Interviewer: The target is a DUF2087 domain-containing protein, with this sequence: MTLDFDRDRETVFEKHRRNDSMPGNSALKLLVLEELLDREFEVGEVYENDEFTRRIGEHFAEPIHLRRELVNFGYARYDNRENEYEVRTLELSEADVRANSHLERHAKDLGVLE

The starting nanobody is: QVQLQESGGGLVQAGGSLRLSCAASGSTSGIISMGWYRQAPGKQRELVAVIIVDETFYADSVKGRFTISRDNAKNTVYLQMDSLRPEDTAVYYCNAKTPSFLAKPYWGQGTQVTVSS

Predicted starting complex, target first:
Amino acid sequence: MTLDFDRDRETVFEKHRRNDSMPGNSALKLLVLEELLDREFEVGEVYENDEFTRRIGEHFAEPIHLRRELVNFGYARYDNRENEYEVRTLELSEADVRANSHLERHAKDLGVLE
Amino acid sequence: QVQLQESGGGLVQAGGSLRLSCAASGSTSGIISMGWYRQAPGKQRELVAVIIVDETFYADSVKGRFTISRDNAKNTVYLQMDSLRPEDTAVYYCNAKTPSFLAKPYWGQGTQVTVSS
Repeated sequence: MTLDFDRDRETVFEKHRRNDSMPGNSALKLLVLEELLDREFEVGEVYENDEFTRRIGEHFAEPIHLRRELVNFGYARYDNRENEYEVRTLELSEADVRANSHLERHAKDLGVLE
Repeated sequence: QVQLQESGGGLVQAGGSLRLSCAASGSTSGIISMGWYRQAPGKQRELVAVIIVDETFYADSVKGRFTISRDNAKNTVYLQMDSLRPEDTAVYYCNAKTPSFLAKPYWGQGTQVTVSS
């Protein structure tokens, strides 16, 4: 039943978009970022820096911070030679979480990883 | 695995109140979302109220009448339903979810709420 999970993500996103603020809690933040990606981007597509940043800016006033977070969490890859971003995934795998020490620690604290 | 046990449903007259409870057991430390959905005969299951981490959300149809709360020590979520109307009649389902990278929803078996006029 995927309907319920998508509604939670949309619900959190709309609140934080309306308030122009990212949640402080990492789990809520991931929900907001995933909804943003689903609304504005296609997995496997490459975007020039200005276009990538502009699309985020349709929803939040400080898009450069969110752009950094999308790369840092592993949703996007940055190619500095071309100044481009590739959207890698809308959902992080266990491998993605384990590759990010902050996310891994958070997931272990929640009991979802061993 | 997470198990959800609902209680508190029943028959009540319009204008009355009920309090639903949902206790979670098993591997509960990974739950980030707990809440209530309902399904009336012939209709789609719909969100009633949910706590996502530390934020609370309500369907427009129940705002001001229903209050969701959570007792973290007991891994239990409650739905206080006041000013009940016949259109609140439905099976109420408890739902719990883990973080998106493990994205597994858990559902209770449901508890019937019937509001007579």

Designer: Every structure and binding outcome here is computed, not measured.

Interviewer: Numbering sequentially along each chain, the first design changes the binder's Val50 to Thr and Ile52 to Thr. Good or bad for binding?

Designer: Bad, by prediction. Both CDR2 replacements trade a greasy side chain for a more polar one. Neither this design nor the start settles into a reliable pose, so contacts can't explain the drop. The start remains our template, the design we build on.

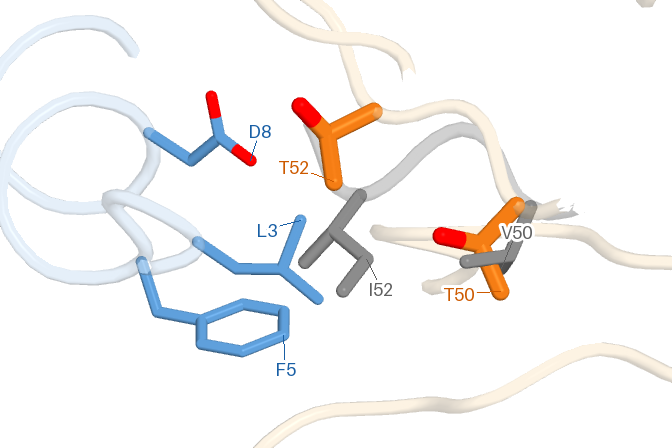
Val50 to Thr and Ile52 to Thr near target Leu3, Phe5 and Asp8, with the old binder overlaid on the new pose, old side chains gray, new ones orange and target residues blue. Each close-up shows one of several predicted models, with close polar atoms joined by dashes; the text goes by what most predictions agree on, which may be fewer bonds.

Interviewer: I need a binder at least as good as the template. Does Ser100 to Trp clear that bar?

Designer: Yes, it is predicted to surpass it. A definite pose now appears, with this CDR3 tryptophan against the target's Leu30, His106 and Ala107. Its broad ring probably covers a largely nonpolar helical surface that serine is too small to fill. This becomes the template.

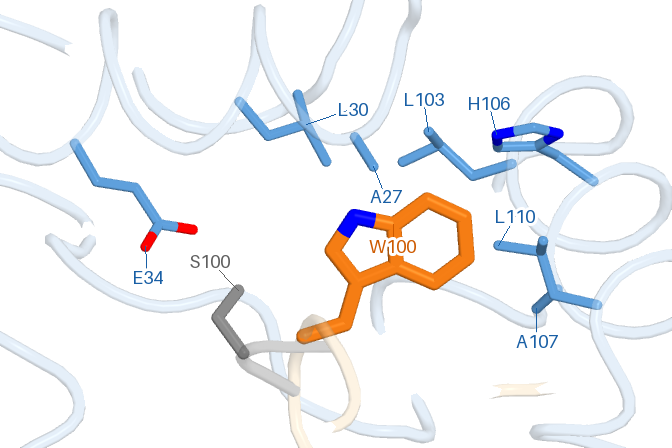
Ser100 to Trp, with target residues including Leu30, His106 and Ala107.

Interviewer: With Phe101 to Leu and Ala103 to Asp, is the design going to bind worse?

Designer: Yes, worse in the model. Phe101 in CDR3 lies across the target's Ser93, Glu94, Val97, Val112 and Leu113, while leucine reaches only Val112. Position 103 makes no lasting contact either way, and other contacts reshuffle. The smaller side chain at 101 is a plausible cause, though the added charge could contribute. We keep the template.

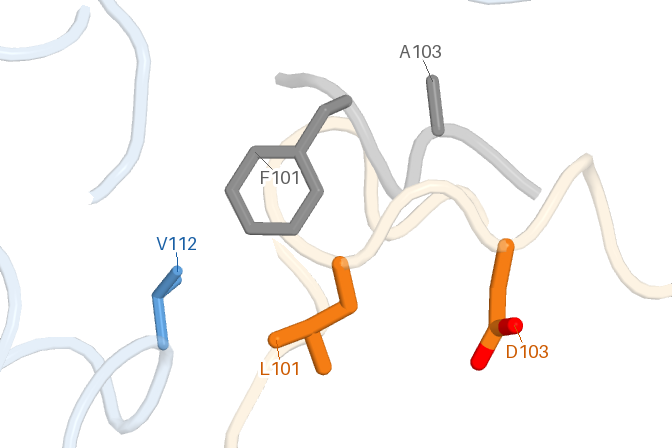
Phe101 to Leu and Ala103 to Asp, with target Val112 and the old binder overlaid on the new pose.

Interviewer: Phe57 to Tyr with Phe101 to Arg: good or bad?

Designer: The prediction is bad. In CDR2, Tyr57 keeps phenylalanine's contacts with the target's Thr11, Val12 and Lys15. But Arg101 leaves the old patch, only grazing target Asp4 and Glu91, and the pose shifts. A charged group seems poorly suited to those valines and leucine. Neither replacement stays.

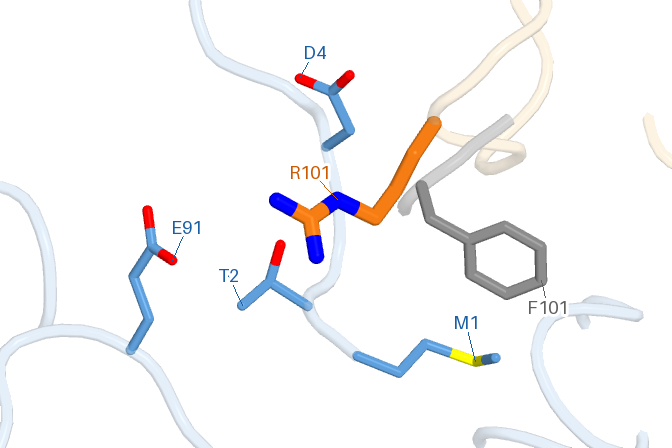
Phe101 to Arg near target Asp4 and Glu91, with the old binder overlaid on the new pose.

Interviewer: Does Ser29 to Ala with Val50 to Glu at least match the template?

Designer: No, it is expected to fall short. Ser29 in CDR1 hydrogen-bonds to the backbone of target Leu110, whereas alanine merely brushes Leu110 and Gly111. Glu50 puts a negative charge beside target Asp8, which valine only skims. The lost bond, the repulsion or both could be responsible, and we keep neither replacement.

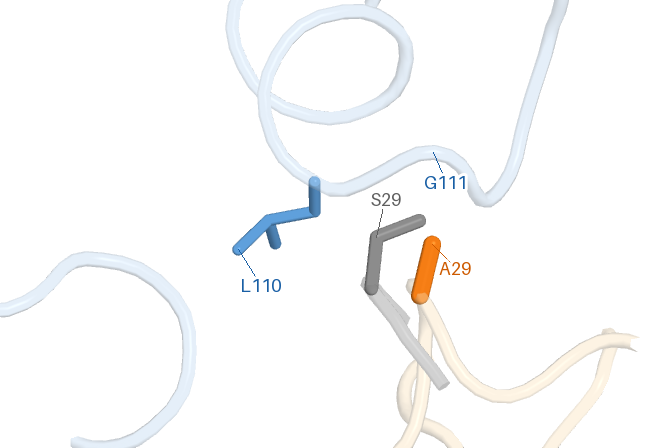
Ser29 to Ala, with target Leu110 and Gly111.

Interviewer: Will Thr56 to Ile with Lys104 to Arg weaken binding?

Designer: No, predicted binding improves. Neither position, in CDR2 and CDR3 respectively, touches the target consistently before or after. Elsewhere, the binder's Lys97 and Trp107 gain contact with target Asp4, Trp107 also through a hydrogen bond. Any effect appears indirect, and I can't assign it to either replacement. Both enter the template.

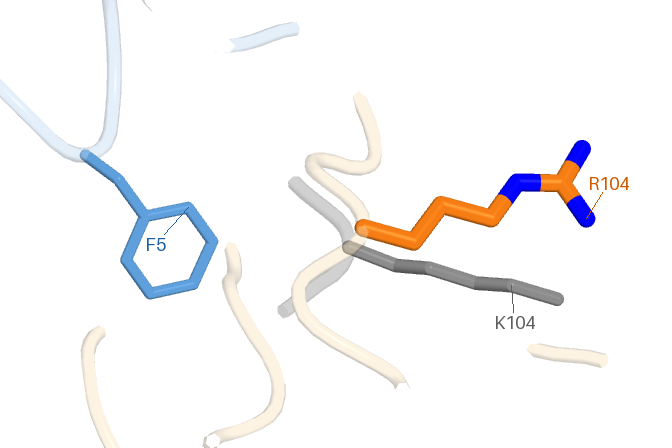
Lys104 to Arg, with target Phe5.

Interviewer: Is Gly30 to Arg with Ile32 to Ala good or bad?

Designer: Very bad, the prediction says. Gly30 in CDR1 makes a backbone-to-backbone hydrogen bond with target Leu110. Arginine loses it and just skims target Gly111 and Val112. Ala32 gives up isoleucine's light touch on target Ala27 and Leu110, and the Trp107 hydrogen bond goes too. CDR1 probably sits less snugly, so the template stands.

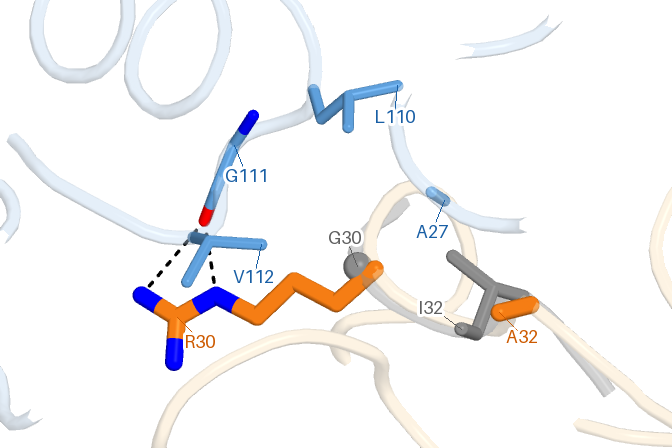
Gly30 to Arg and Ile32 to Ala, with target Ala27, Leu110, Gly111 and Val112.

Interviewer: Does Val53 to Thr with Asp54 to Met clear the bar?

Designer: No, it falls far short in the model, with no dependable pose. In the template's CDR2, Val53 rests against target Asn25 and Leu28, and Asp54 grazes Leu28. Threonine has valine's shape but brings a hydroxyl, perhaps unwelcome beside leucine. I can't separate that from the methionine's effect. Both are dropped.

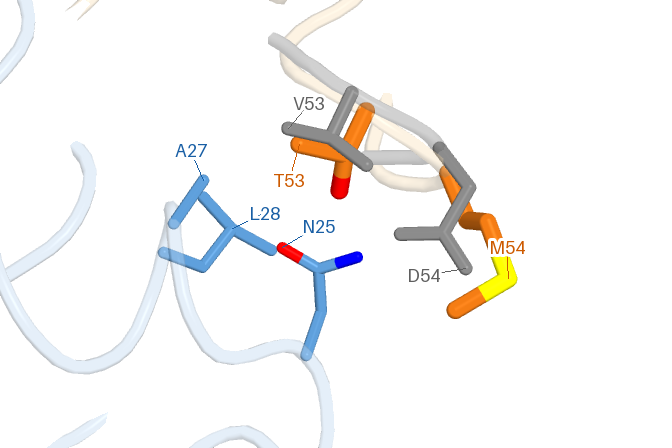
Val53 to Thr and Asp54 to Met, with target Asn25, Ala27 and Leu28.

Interviewer: Is Glu55 to Tyr with Phe101 to Trp going to bind worse?

Designer: Yes, far worse by prediction, and the pose becomes uncertain. Glu55 in CDR2 forms a salt bridge with target Lys15, hydrogen-bonds to His16 and leans on Leu28. Tyrosine can't supply that charge, and tryptophan may be too bulky for Phe101's place. Either could account for it. The template is unchanged.

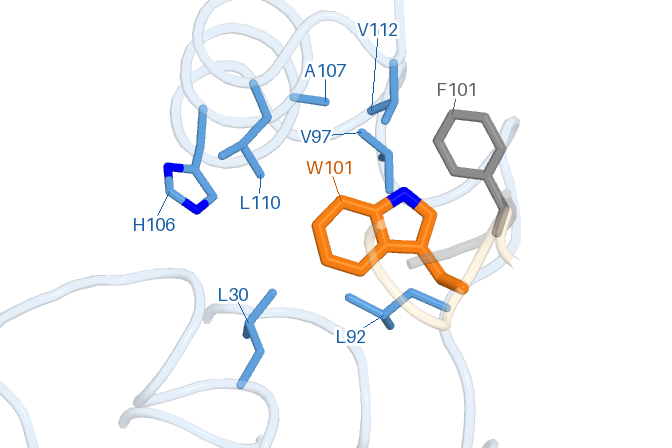
Phe101 to Trp, with target residues including Leu92, Val97 and Val112.

Interviewer: What about Trp100 to Leu alone, good or bad?

Designer: Very bad for predicted binding. In this template, Trp100 spans target Ala27, Leu30, His106, Ala107 and Leu110. Leucine retains only Leu30, and the binder's Trp107 loses its hydrogen bond to target Asp4. Being hydrophobic is apparently not enough here: the site seems to need the ring's breadth. Tryptophan stays.

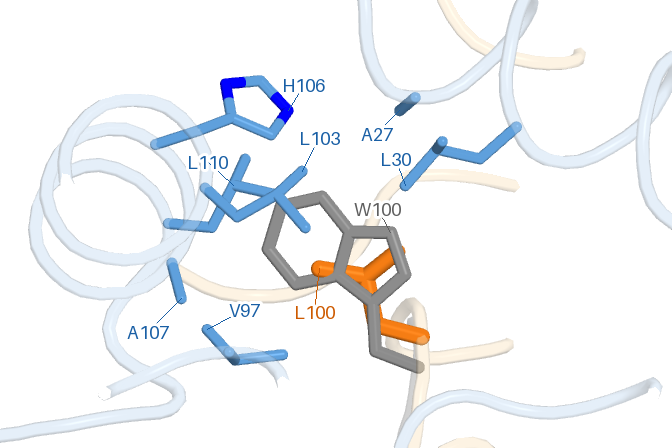
Trp100 to Leu, with target residues including Ala27, Leu30, His106, Ala107 and Leu110.

Interviewer: Does Ala103 to Ser hold up against the template?

Designer: Yes, it roughly matches it in the prediction. Ala103 now touches target Phe5, and serine doesn't. The binder's Lys97 and Trp107 also lose their contacts with target Asp4. Since little changes overall, those contacts look dispensable. With no clear gain, we keep alanine.

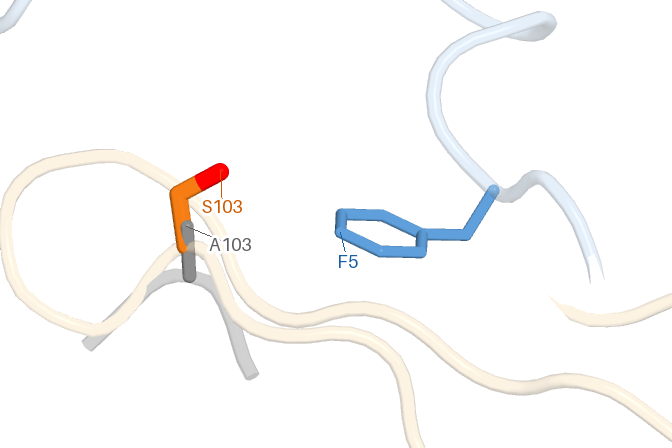
Ala103 to Ser, with target Phe5.

Interviewer: Will Ser29 to Arg with Asp54 to His bind worse?

Designer: No, the model has it binding better. Serine bonds to the backbone of target Leu110. Arginine instead hydrogen-bonds to the backbones of Lys108 and Asp109 and lies along Leu110 and Gly111. That is a helix end, where exposed carbonyls suit a positive hydrogen-bond donor. His54 only brushes target Asn25 and Leu28, so arginine offers the more visible explanation, though it isn't tested alone. Both join the template.

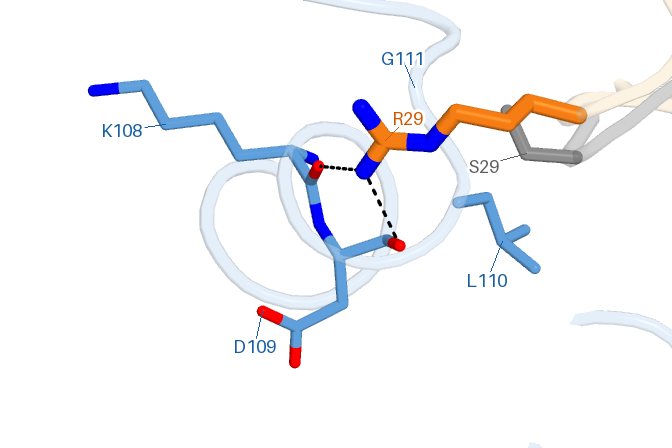
Ser29 to Arg, with target Lys108, Asp109, Leu110 and Gly111.

Interviewer: Gly30 to Arg with Phe101 to Asn: good or bad?

Designer: Predicted to be very bad. Small, polar Asn101 holds none of phenylalanine's contacts, and the pose moves. Arg30 trades the backbone bond with target Leu110 for a salt bridge to Glu94, but sits near the target's like-charged Arg98. The binder's Arg29 leaves target Asp109 and Leu110 to pair with Glu114. The new salt bridges apparently don't make up for the losses, so we keep the template.

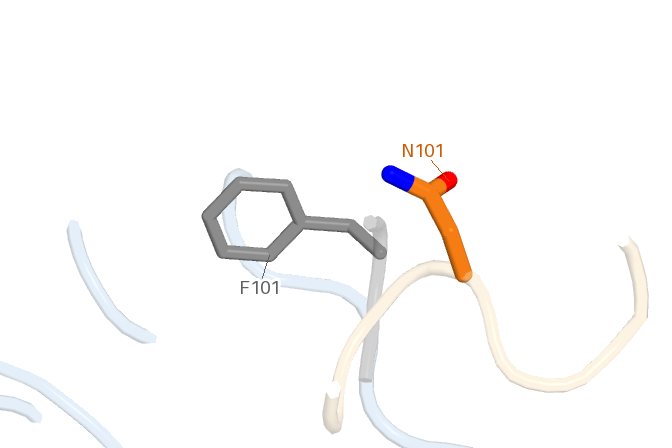
Phe101 to Asn, with the old binder overlaid on the new pose and no target residue near enough to draw.

Interviewer: Is Phe101 to Leu with Pro105 to Lys at least as good as the template?

Designer: No, its computed binding falls short. Leu101 keeps target Val97 and Val112 but misses Ser93, Glu94 and Leu113, and the neighboring Trp100 loses target Leu110. Lys105 in CDR3 only grazes target Asp4 and Asp6, where proline has no regular contact. Leucine again seems to underfill the site, though losing proline's rigidity may matter too. Neither is kept.

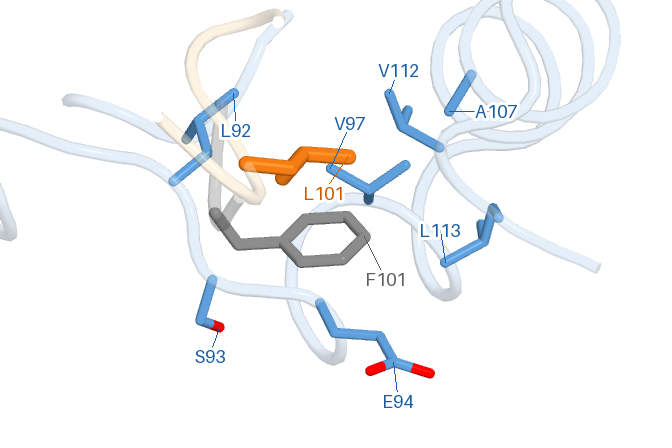
Phe101 to Leu, with target residues including Ser93, Glu94, Val97, Val112 and Leu113.

Interviewer: Does Gly30 to Leu with Ser33 to Ala make binding worse?

Designer: Yes, much worse in the prediction. Leu30 contacts target Gly111 and Val112 but loses the backbone bond to Leu110. Ala33 in CDR1 lacks the hydroxyl that bonds serine to target Asp8. The binder's Arg29 and Trp100 each lose some packing too. Framework Tyr37 gains hydrogen bonds to target Asp4 and Asp8, seemingly too little to compensate. The template stays.

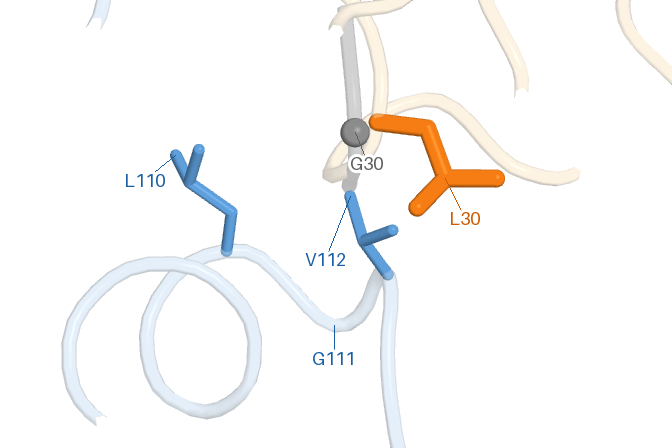
Gly30 to Leu, with target Leu110, Gly111 and Val112.

Interviewer: Is Glu55 to Thr by itself good or bad?

Designer: Very bad, as modelled: no trustworthy pose remains. Threonine is short and neutral, so it can't reproduce the salt bridge to target Lys15 and is unlikely to reach His16. This lone replacement shows how much the predicted complex depends on Glu55, which we retain.

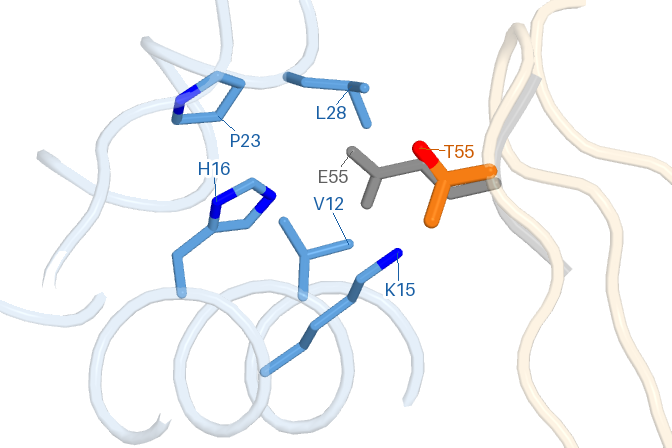
Glu55 to Thr, with target residues including Lys15, His16 and Leu28.

Interviewer: Does Ser33 to Asn with Phe57 to Val clear the bar?

Designer: No, it is predicted to miss widely, again without a settled pose. Asparagine may not fit where serine bonds to target Asp8, and valine probably can't cover Thr11, Val12 and Lys15 as the ring does. I can't apportion the loss, and neither replacement goes forward.

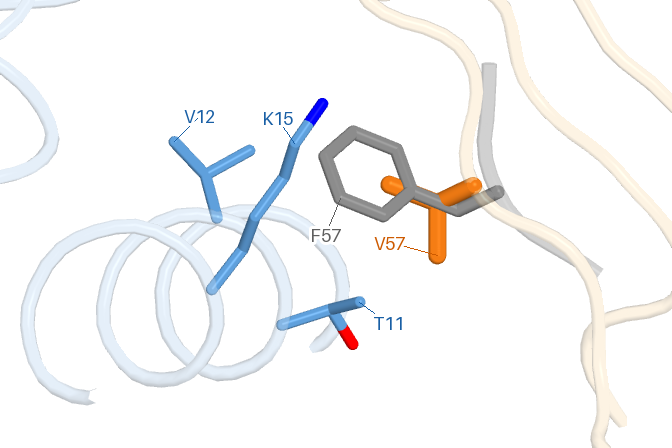
Phe57 to Val, with target Thr11, Val12 and Lys15.

Interviewer: Is Gly30 to Met with Thr98 to Ile going to bind worse?

Designer: No, it is expected to bind better. Met30 keeps the backbone bond to target Leu110 and adds packing against Gly111 and Val112. The designs with arginine or leucine here lose that bond, so a flexible, unbranched, nonpolar chain may fit best, although each comes with another replacement. Position 98 in CDR3 has no stable contact before or after, but isoleucine could help indirectly. Both enter the template.

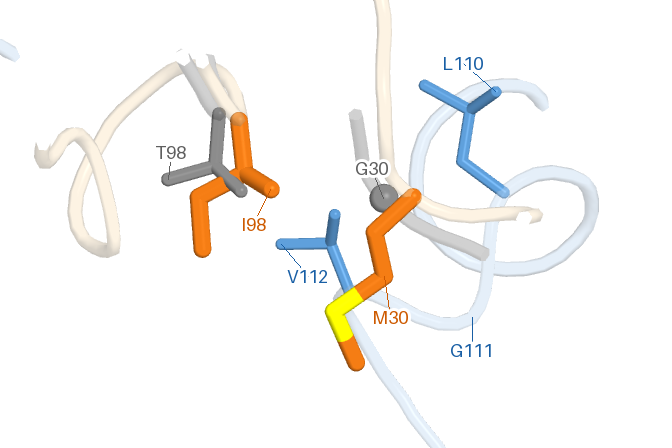
Gly30 to Met and Thr98 to Ile, with target Leu110, Gly111 and Val112.

Interviewer: Which design is best overall?

Designer: That last one, with a confidently modelled interface and far better predicted binding than the start. It carries Ser29 to Arg, Gly30 to Met, Asp54 to His, Thr56 to Ile, Thr98 to Ile, Ser100 to Trp and Lys104 to Arg.

Its sequence is: QVQLQESGGGLVQAGGSLRLSCAASGSTRMIISMGWYRQAPGKQRELVAVIIVHEIFYADSVKGRFTISRDNAKNTVYLQMDSLRPEDTAVYYCNAKIPWFLARPYWGQGTQVTVSS

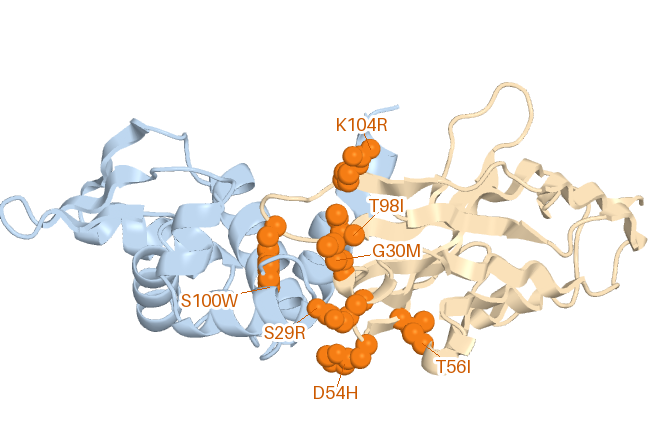
The final complex, with the target pale blue, the binder pale orange and side chains that differ from the start as orange spheres.

Interviewer: So what does this target want from a binder?

Designer: The predictions favor two aromatic anchors in CDR3: Trp100 across the target's Ala27, Leu30, His106, Ala107 and Leu110, and Phe101 over its Val97, Val112 and Leu113. In CDR2, they favor acidic Glu55 against target Lys15 and His16. The evidence is cleanest at 100 and 55, where single replacements isolate the effect.

Less directly, they favor nonpolar Ile52 and Val53 near target Leu28, and a ring at 57 over target Val12. Arg29 and Met30 supply hydrogen bonds to the target's backbone at Asp109 and Leu110, while Ser33 and Lys97 answer its Asp8 with a hydroxyl and a positive charge.

They argue against shrinking the aromatic anchors, putting polar or charged groups at 101, removing the acid at 55, placing an acid beside target Asp8, or giving position 30 a side chain that costs its backbone hydrogen bond.